The target was a phosphopantetheine-binding protein from Streptomycetaceae.

Target sequence: MTDTPTPAPAPTTGPAPTGVSTELRTAVAAAIGTEPTAIAPDDNLVHLGLGSLEMMRLATRWRRDGRPVSFRTLAADPTLTAWQRHLDTLTPAPAPGQEPA

Starting antibody Fv, with heavy (HC) and light (LC) chains each numbered sequentially: VH: EVQLVESGGGLVQPGGSLRLSCVASGLTSGDYFLSWVRQAPGKGLEWVSAILVDIDYPYYSDSVKGRFTISRDSSMNTLYLQMDSLRVEDTAVYFCARLQYYDDDYSGTISVSFDYWGQGTLVTVSS VL: QSVVTQPPSVSAAPGQKVTISCSGGSFNIGRYGVSWYQQLPGTAPKLLIYDNNKRPSGIPDRFSGSKSGTSATLDITGLQTGDEADYYCGTPGAGDDLNVFGGGTKLTVL

Structure prediction before any mutation:
């Protein structure tokens, strides 16, 4: 008996969902060179082929976008679940007109 | 002025050990690695090992994995290479070098380059 | 043998141009940028070109690099006797291979 999960509802206006975002899944899949659907949320991304330079690229680009990720944190637990949780801690509710460099 | 100064090379028998040091000065913070590159006499360049400076995360070529250990003492700005179970084919000049990381937003490519080099220290593994 | 290959030698007269090739595959040159190094006899290597075609400060524009597909080239124009050296390309490899060098090319200026 196979269970086909219901697609997650599209986010509307609230904070990022606690599940793995499409944006994160797509970015990581591109970095590995695989399909987003081929990555389970708790798969070890290094074992799936994520190289250290691709991890460094993701971290560097997120820092430029105002999300000061910790490469140490990303490397310590390289899973979509852990990375989404880390990113969620770095994206507080928006403040009007606040865009620090 | 950036300077990288290696020391600790010498003559050792197969199966022996040596520890190389590289004192680094003039380097600023950033996304880069400190690394070892070797060159056997009359041969080309071979990357050996690197350490990501921010978190001291080590990387090794397959030829040395399990035998060599890279480490760093950030308070002394010193890079180390502990070489165990040495073989005759490990005979080389060992360079300390900075491996700089680049991610060009316009080209979309990742690249690295060794932009600073020491003058090298000779390791000879011979009976 | 290196997974990134270079011709073992090239030669030309002073004032001429040489091209040094660097051939790899889809998991190295095809994915990552290429760097080039000059090693004069008895010295440490020096960076000539980074990120395919960029020159560090102090490298004259008669040194140029390019990349297409899984191959890269270093062009040296206006050859001088002081250009006689070994030349290496480098690029990241697969996984945790942070750099793979080509086998090197000896340039002789005749």
């Amino acid at each position: 008996m196979t269970d086909t999960p219901t697609p997650a509802p599209a986010p509307t206006t609230g904070p990022a969902p606690t599940g793995v975002s499409t944006e994160l899944r797509t970015a990581v899949a591109a970095a590995i060179g695989t399909e987003p659907t081929a990555i389970a949320p708790d798969d070890n991304l290094v074992h799936l082929g994520l190289g250290s330079l691709e991890m460094m690229r993701l971290a560097t680009r997120w820092r430029r976008d105002g999300r000061p990720v910790s490469f140490r944190t990303l490397a310590a637990d390289p899973t979509l679940t852990a990375w989404q949780r880390h990113l969620d801690t770095l994206t507080p509710a928006p403040a009007p007109g606040q865009e620090p460099a | 002025e950036v300077q990288l100064v290696e020391s600790g090379g010498g003559l050792v028998q197969p199966g022996g050990s040596l520890r190389l040091s590289c004192v680094a000065s003039g380097l600023t913070s950033g996304d880069y690695f400190l690394s070892w590159v070797r060159q056997a006499p009359g041969k080309g360049l071979e990357w050996v090992s690197a350490i990501l400076v921010d978190i001291d995360y080590p990387y090794y070529s397959d030829s040395v994995k399990g035998r060599f250990t890279i480490s760093r003492d950030s308070s002394m700005n010193t890079l180390y290479l502990q070489m165990d179970s040495l073989r005759v084919e490990d005979t080389a000049v060992y360079f300390c070098a900075r491996l700089q990381y680049y991610d060009d937003d316009y080209s979309g490519t990742i690249s690295v380059s060794f932009d600073y080099w020491g003058q090298g220290t000779l390791v000879t593994v011979s009976s | 043998q290196s997974v990134v290959t270079q011709p073992p030698s090239v030669s030309a007269a002073p004032g001429q141009k040489v091209t040094i090739s660097c051939s790899g595959g889809s998991f190295n040159i095809g994915r990552y940028g290429v760097s080039w190094y000059q090693q004069l006899p008895g010295t440490a290597p020096k960076l000539l070109i980074y990120d395919n075609n960029k020159r560090p400060s102090g490298i004259p524009d008669r040194f140029s690099g390019s990349k297409s597909g899984t191959s890269a080239t270093l062009d040296i124009t206006g050859l001088q006797t002081g250009d006689e050296a070994d030349y290496y390309c480098g690029t990241p490899g697969a996984g945790d291979d942070l750099n793979v060098f080509g086998g090197g090319t000896k340039l002789t200026v005749l």

All structures and changes in binding were computed predictions, not measurements.

The first variant combined HC F33W, D103N and V112S, and its predicted effect was negative. HC Trp33 still lay against target Leu53 and Met56, but neutral HC Asn103 lost the salt bridges to target Arg57 and Arg61. Small, polar HC Ser112 only grazed target Leu53, so lost charge pairing or nonpolar packing could have been responsible.

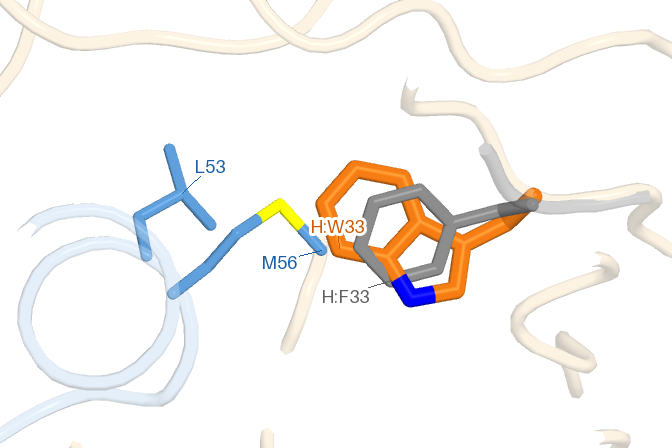
HC F33W beside target Leu53 and Met56, with the old side chain gray, the new one orange and target residues blue. Only one of the repeated predictions is pictured each time, with dashes for its possible hydrogen bonds; the text follows the consensus of the predictions, so the two can differ.

HC L52R and D105E with LC I29V were predicted to improve binding, and this variant became the parent sequence. HC Arg52 retained the packing against target Met56, HC Glu105 retained the salt bridge to target Arg64, and LC position 29 remained without a lasting contact. LC Arg31 gained a hydrogen bond to the backbone of target Ile32, but the contacts otherwise explained little.

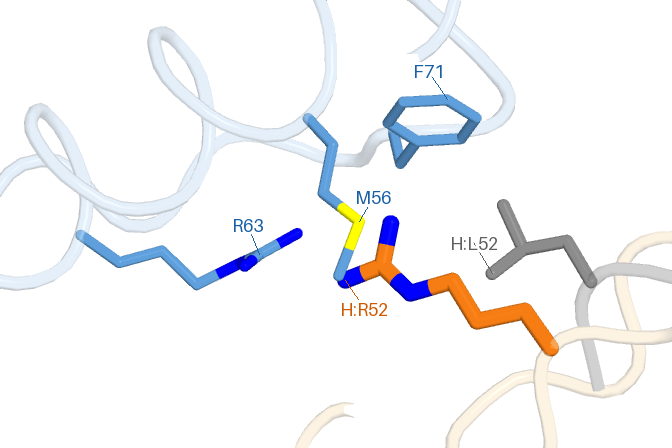
HC L52R with target Met56, Arg63 and Phe71.

With HC R52G and Y57F and LC R31Y, the modelled interface deteriorated. HC Gly52 had no side chain to reach target Met56, while HC Phe57 kept tyrosine's contacts with target Phe71 and Ala75 but not Arg72. LC Tyr31 packed against and hydrogen-bonded to target Glu54, replacing arginine's salt bridge there and its bonds to the target backbone at Ile32 and Gly49.

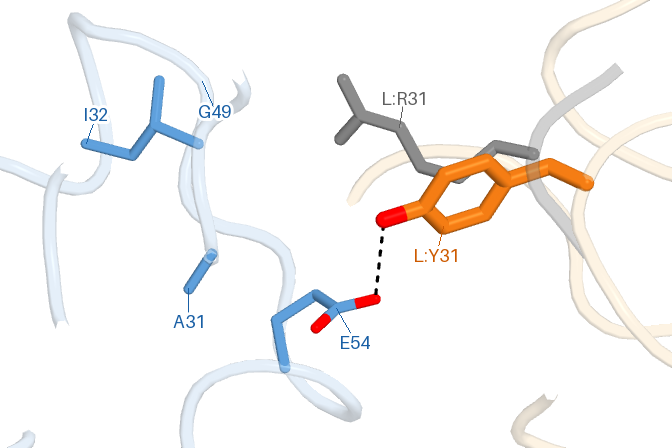
LC R31Y with target Ala31, Ile32, Gly49 and Glu54.

HC Y101N and G108N with LC L98F were predicted to destabilize the complex greatly. HC Tyr101 had covered target Leu53 and Met56, whereas asparagine made no sustained contact. HC Asn108 added a hydrogen bond to target Arg57 and LC Phe98 still met target Leu53, but the antibody shifted. Losing the ring over a hydrophobic patch was one plausible cause.

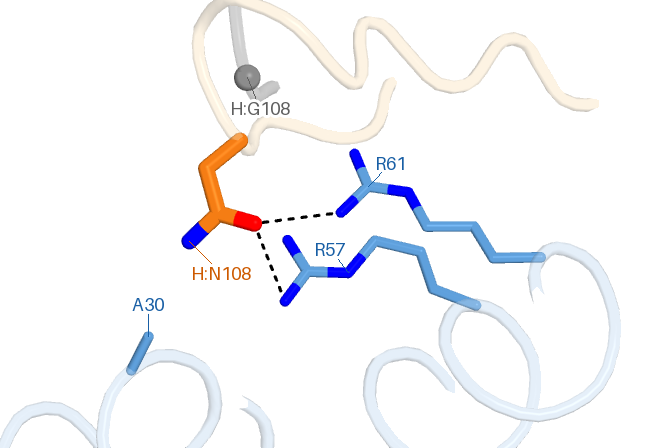
HC G108N with target Ala30, Arg57 and Arg61.

Combining HC I110E with LC G95H and L98M made predicted binding much weaker. The antibody could not be placed reliably, leaving its new contacts unknown. HC Ile110 had rested against target Leu53, Glu54 and Arg57, and a carboxylate may have been poorly suited to the nonpolar and acidic members of that group.

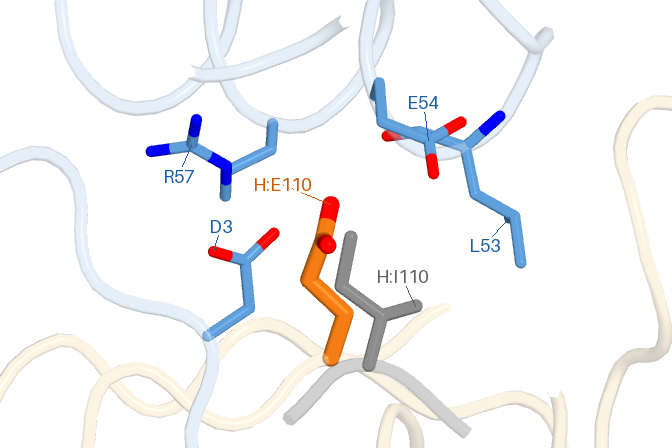
HC I110E with target Asp3, Leu53, Glu54 and Arg57.

The next variant joined two reversions, HC R52L and E105D, to HC I110T, and the modelled interface deteriorated sharply. HC Leu52 still met target Met56, but the shorter HC Asp105 scarcely reached target Arg64. HC Thr110 kept target Leu53 while losing Glu54 and Arg57, suggesting that reduced reach at both sites contributed.

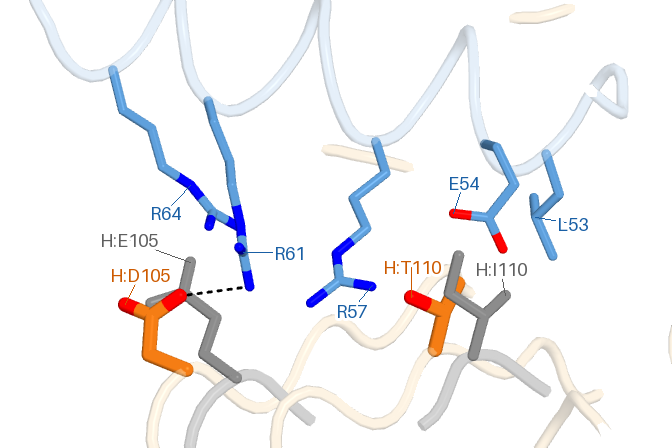
HC I110T and E105D with target Leu53, Glu54, Arg57, Arg61 and Arg64.

HC Y57D and Y59S with LC D96N had a strongly negative predicted effect. HC Tyr57 had lain against target Phe71, Arg72 and Ala75, and HC Tyr59 against target Ser52. Their small polar replacements merely brushed that serine, and the HC backbone bonds to target Arg72 disappeared, perhaps because the rings had supported the loop. LC Asn96 bonded to the backbone of target Ser52, altering aspartate's link to that residue.

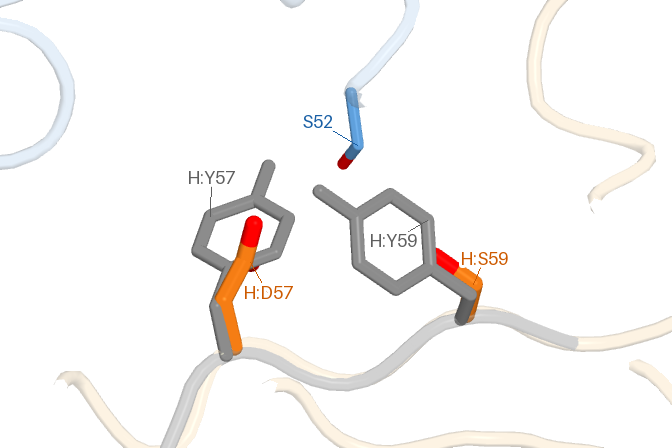
HC Y57D and Y59S near target Ser52, with the old binder superimposed on the new pose.

HC Y57S with LC G95Y and D96T was predicted to impair binding severely. No dependable arrangement of the complex emerged, so the cause remained uncertain. The substitutions removed the ring that had covered target Phe71 and changed two LC residues that had hydrogen-bonded to target Ser52.

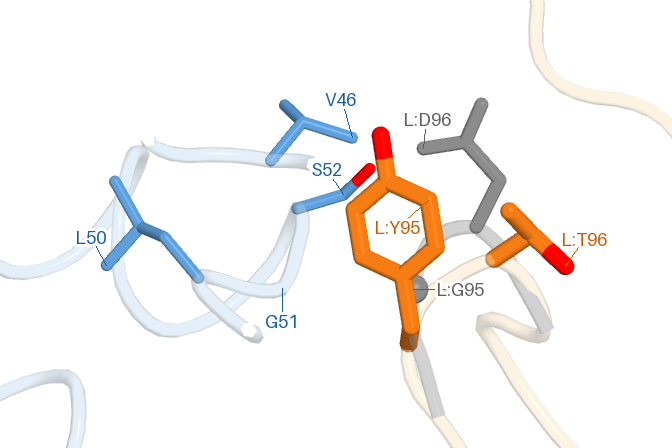
LC G95Y and D96T with target Val46, Leu50, Gly51 and Ser52.

For HC Y57F, Y101F and I110S, predicted binding was weaker. HC Phe101 extended its packing from target Leu53 and Met56 to Arg57 and Thr60. However, HC Phe57 again lost target Arg72, and HC Ser110 made only glancing contacts where isoleucine had fitted closely. These losses may have outweighed the gain.

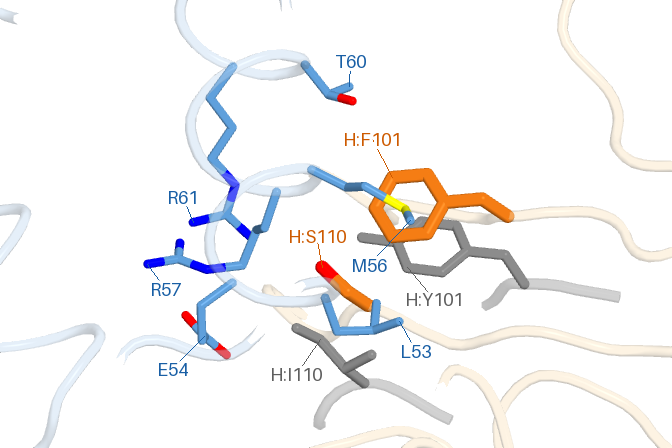
HC Y101F and I110S with target Leu53, Glu54, Met56, Arg57, Thr60 and Arg61.

HC Q100L, D104N and G108N were predicted to stabilize the complex and entered the parent sequence. HC positions 100 and 104 had no persistent target contact before or after, and HC Asn108 kept glycine's backbone bond to target Arg57. LC Arg31 even lost its salt bridge to target Glu54, so the contacts did not account for the improvement.

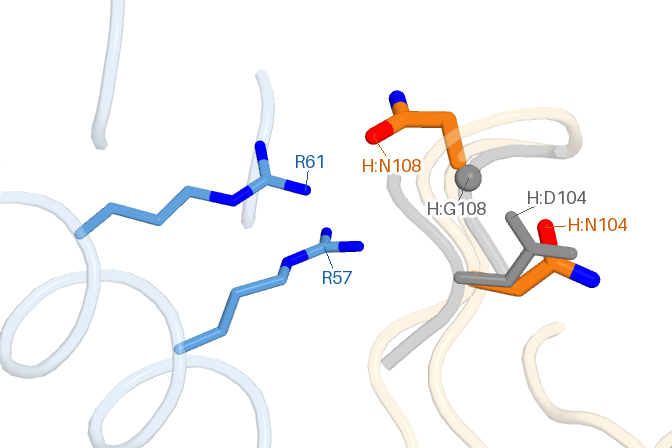
HC G108N and D104N with target Arg57 and Arg61.

When HC N108G, I110S and S113A were introduced, the modelled interface deteriorated markedly. HC Gly108 preserved the backbone bond to target Arg57, and HC position 113 still had no regular partner. HC Ser110 only skimmed target Leu53 and Arg57, making lost packing a possible cause, although the reversion at HC position 108 could also have mattered.

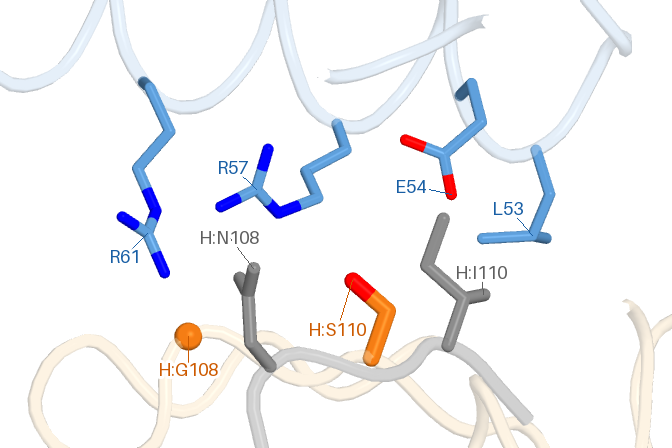
HC I110S and N108G with target Leu53, Glu54, Arg57 and Arg61.

HC Y101R and I110S with LC A94R left predicted binding essentially unchanged, and the parent sequence was retained. HC Arg101 kept tyrosine's packing against target Leu53 and Met56 and added a hydrogen bond to target Thr60. This time HC Ser110 hydrogen-bonded to target Arg57, while LC Arg94, like alanine, found no stable partner. The new polar contacts may have compensated for losing isoleucine.

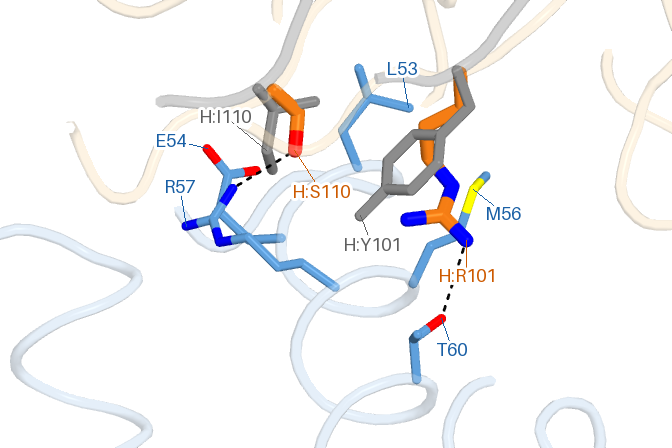
HC Y101R and I110S with target Leu53, Glu54, Met56, Arg57 and Thr60.

With HC D31M and Y59H and LC G95H, the modelled interface improved, giving a new parent sequence. HC Asp31 had hardly reached target Met56, whereas the longer, nonpolar methionine settled against both Met56 and Thr60 of the target. HC His59 met target Ser52 more loosely than tyrosine had, and LC His95 kept the bond between its backbone and that serine's. Methionine's packing offered the simplest explanation, though it was not tested alone.

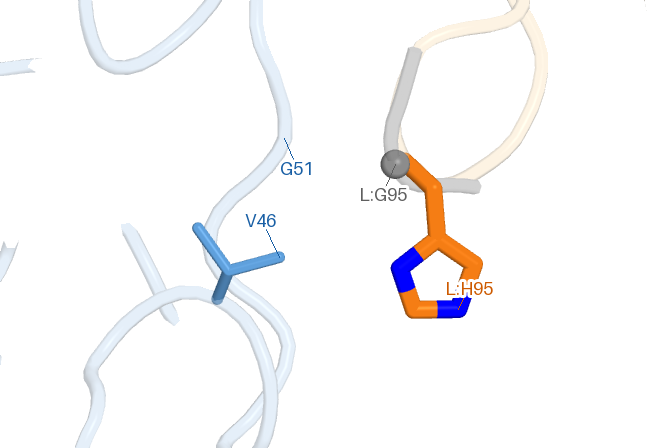
LC G95H with target Val46 and Gly51.

HC M31L and R52L with LC D96N gave much weaker predicted binding. HC Leu31 lost target Thr60, and LC Asn96 again bonded to the backbone of target Ser52. HC Leu52 gained contact with target Phe71 as HC Tyr57 lost it, and the backbone bonds to target Arg72 were rearranged, suggesting a less favorable seating of this loop.

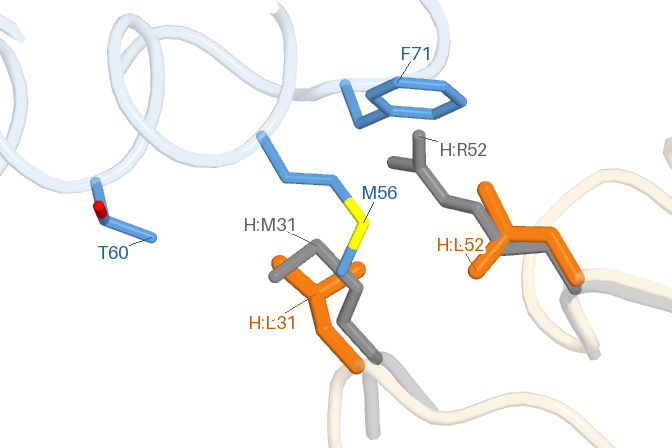
HC R52L and M31L near target Met56, Thr60 and Phe71, with the old binder superimposed on the new pose.

HC R52H, H59Y and E105D were predicted to destabilize the complex substantially. Yet HC His52 still met target Met56, HC Tyr59 regained its packing against target Ser52, and HC Asp105 paired with target Arg61 as well as Arg64. HC Ile110 lost target Glu54, but the contacts did not explain so large a decline.

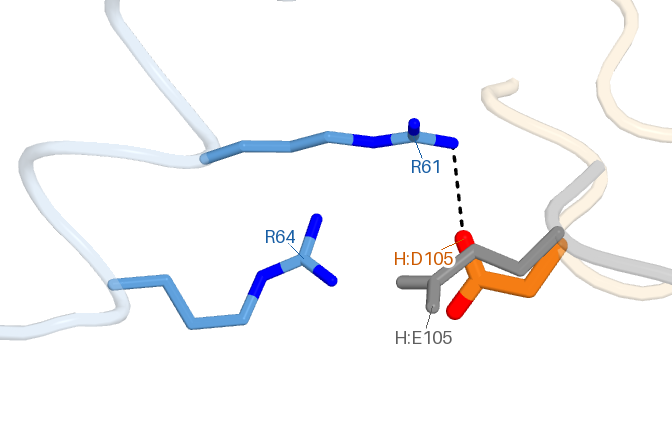
HC E105D with target Arg61 and Arg64.

The best design therefore carried HC D31M, L52R, Y59H, Q100L, D104N, D105E and G108N, with LC I29V and G95H. Its interface was modelled with confidence, and its predicted binding was much stronger than that of the starting antibody.

Final sequence: VH: EVQLVESGGGLVQPGGSLRLSCVASGLTSGMYFLSWVRQAPGKGLEWVSAIRVDIDYPHYSDSVKGRFTISRDSSMNTLYLQMDSLRVEDTAVYFCARLLYYDNEYSNTISVSFDYWGQGTLVTVSS VL: QSVVTQPPSVSAAPGQKVTISCSGGSFNVGRYGVSWYQQLPGTAPKLLIYDNNKRPSGIPDRFSGSKSGTSATLDITGLQTGDEADYYCGTPGAHDDLNVFGGGTKLTVL

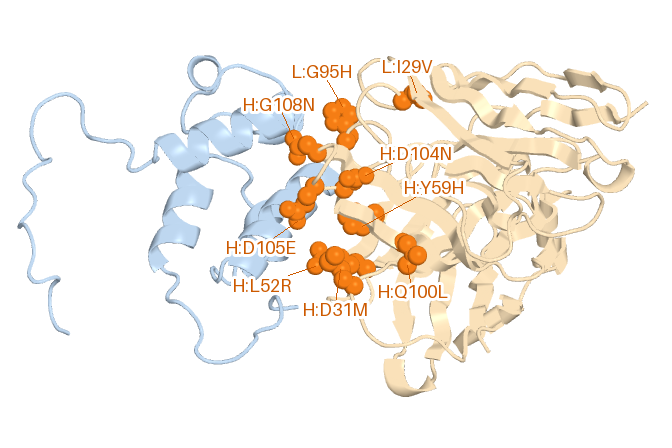
The whole final complex, with the target pale blue, the binder pale orange and side chains differing from the start as orange spheres.

Because substitutions came in groups, preferences at single positions remained inferences. The predictions favored broad nonpolar cover for the target's hydrophobic residues: HC Tyr101, Ile110 and Val112 with LC Pro92 and Leu98 around target Leu53, HC Met31 and Phe33 against target Met56, and HC Tyr57 across target Phe71, Arg72 and Ala75. They also favored arginine at HC position 52, beside target Met56. Around this core, they favored acidic HC Asp103 and Glu105 opposite target Arg61 and Arg64, LC Asp96 bonded to target Ser52, and binder backbone groups bonded to target Ser52, Arg57 and Arg72.

The predictions argued against replacing HC Arg52, Tyr57 or Glu105, or LC Asp96, since every variant that did so fared worse. They also disfavored small polar residues at HC positions 101 and 110, and glutamate at the latter. Serine at HC position 110 was tolerated only in the variant where new hydrogen bonds accompanied the lost packing.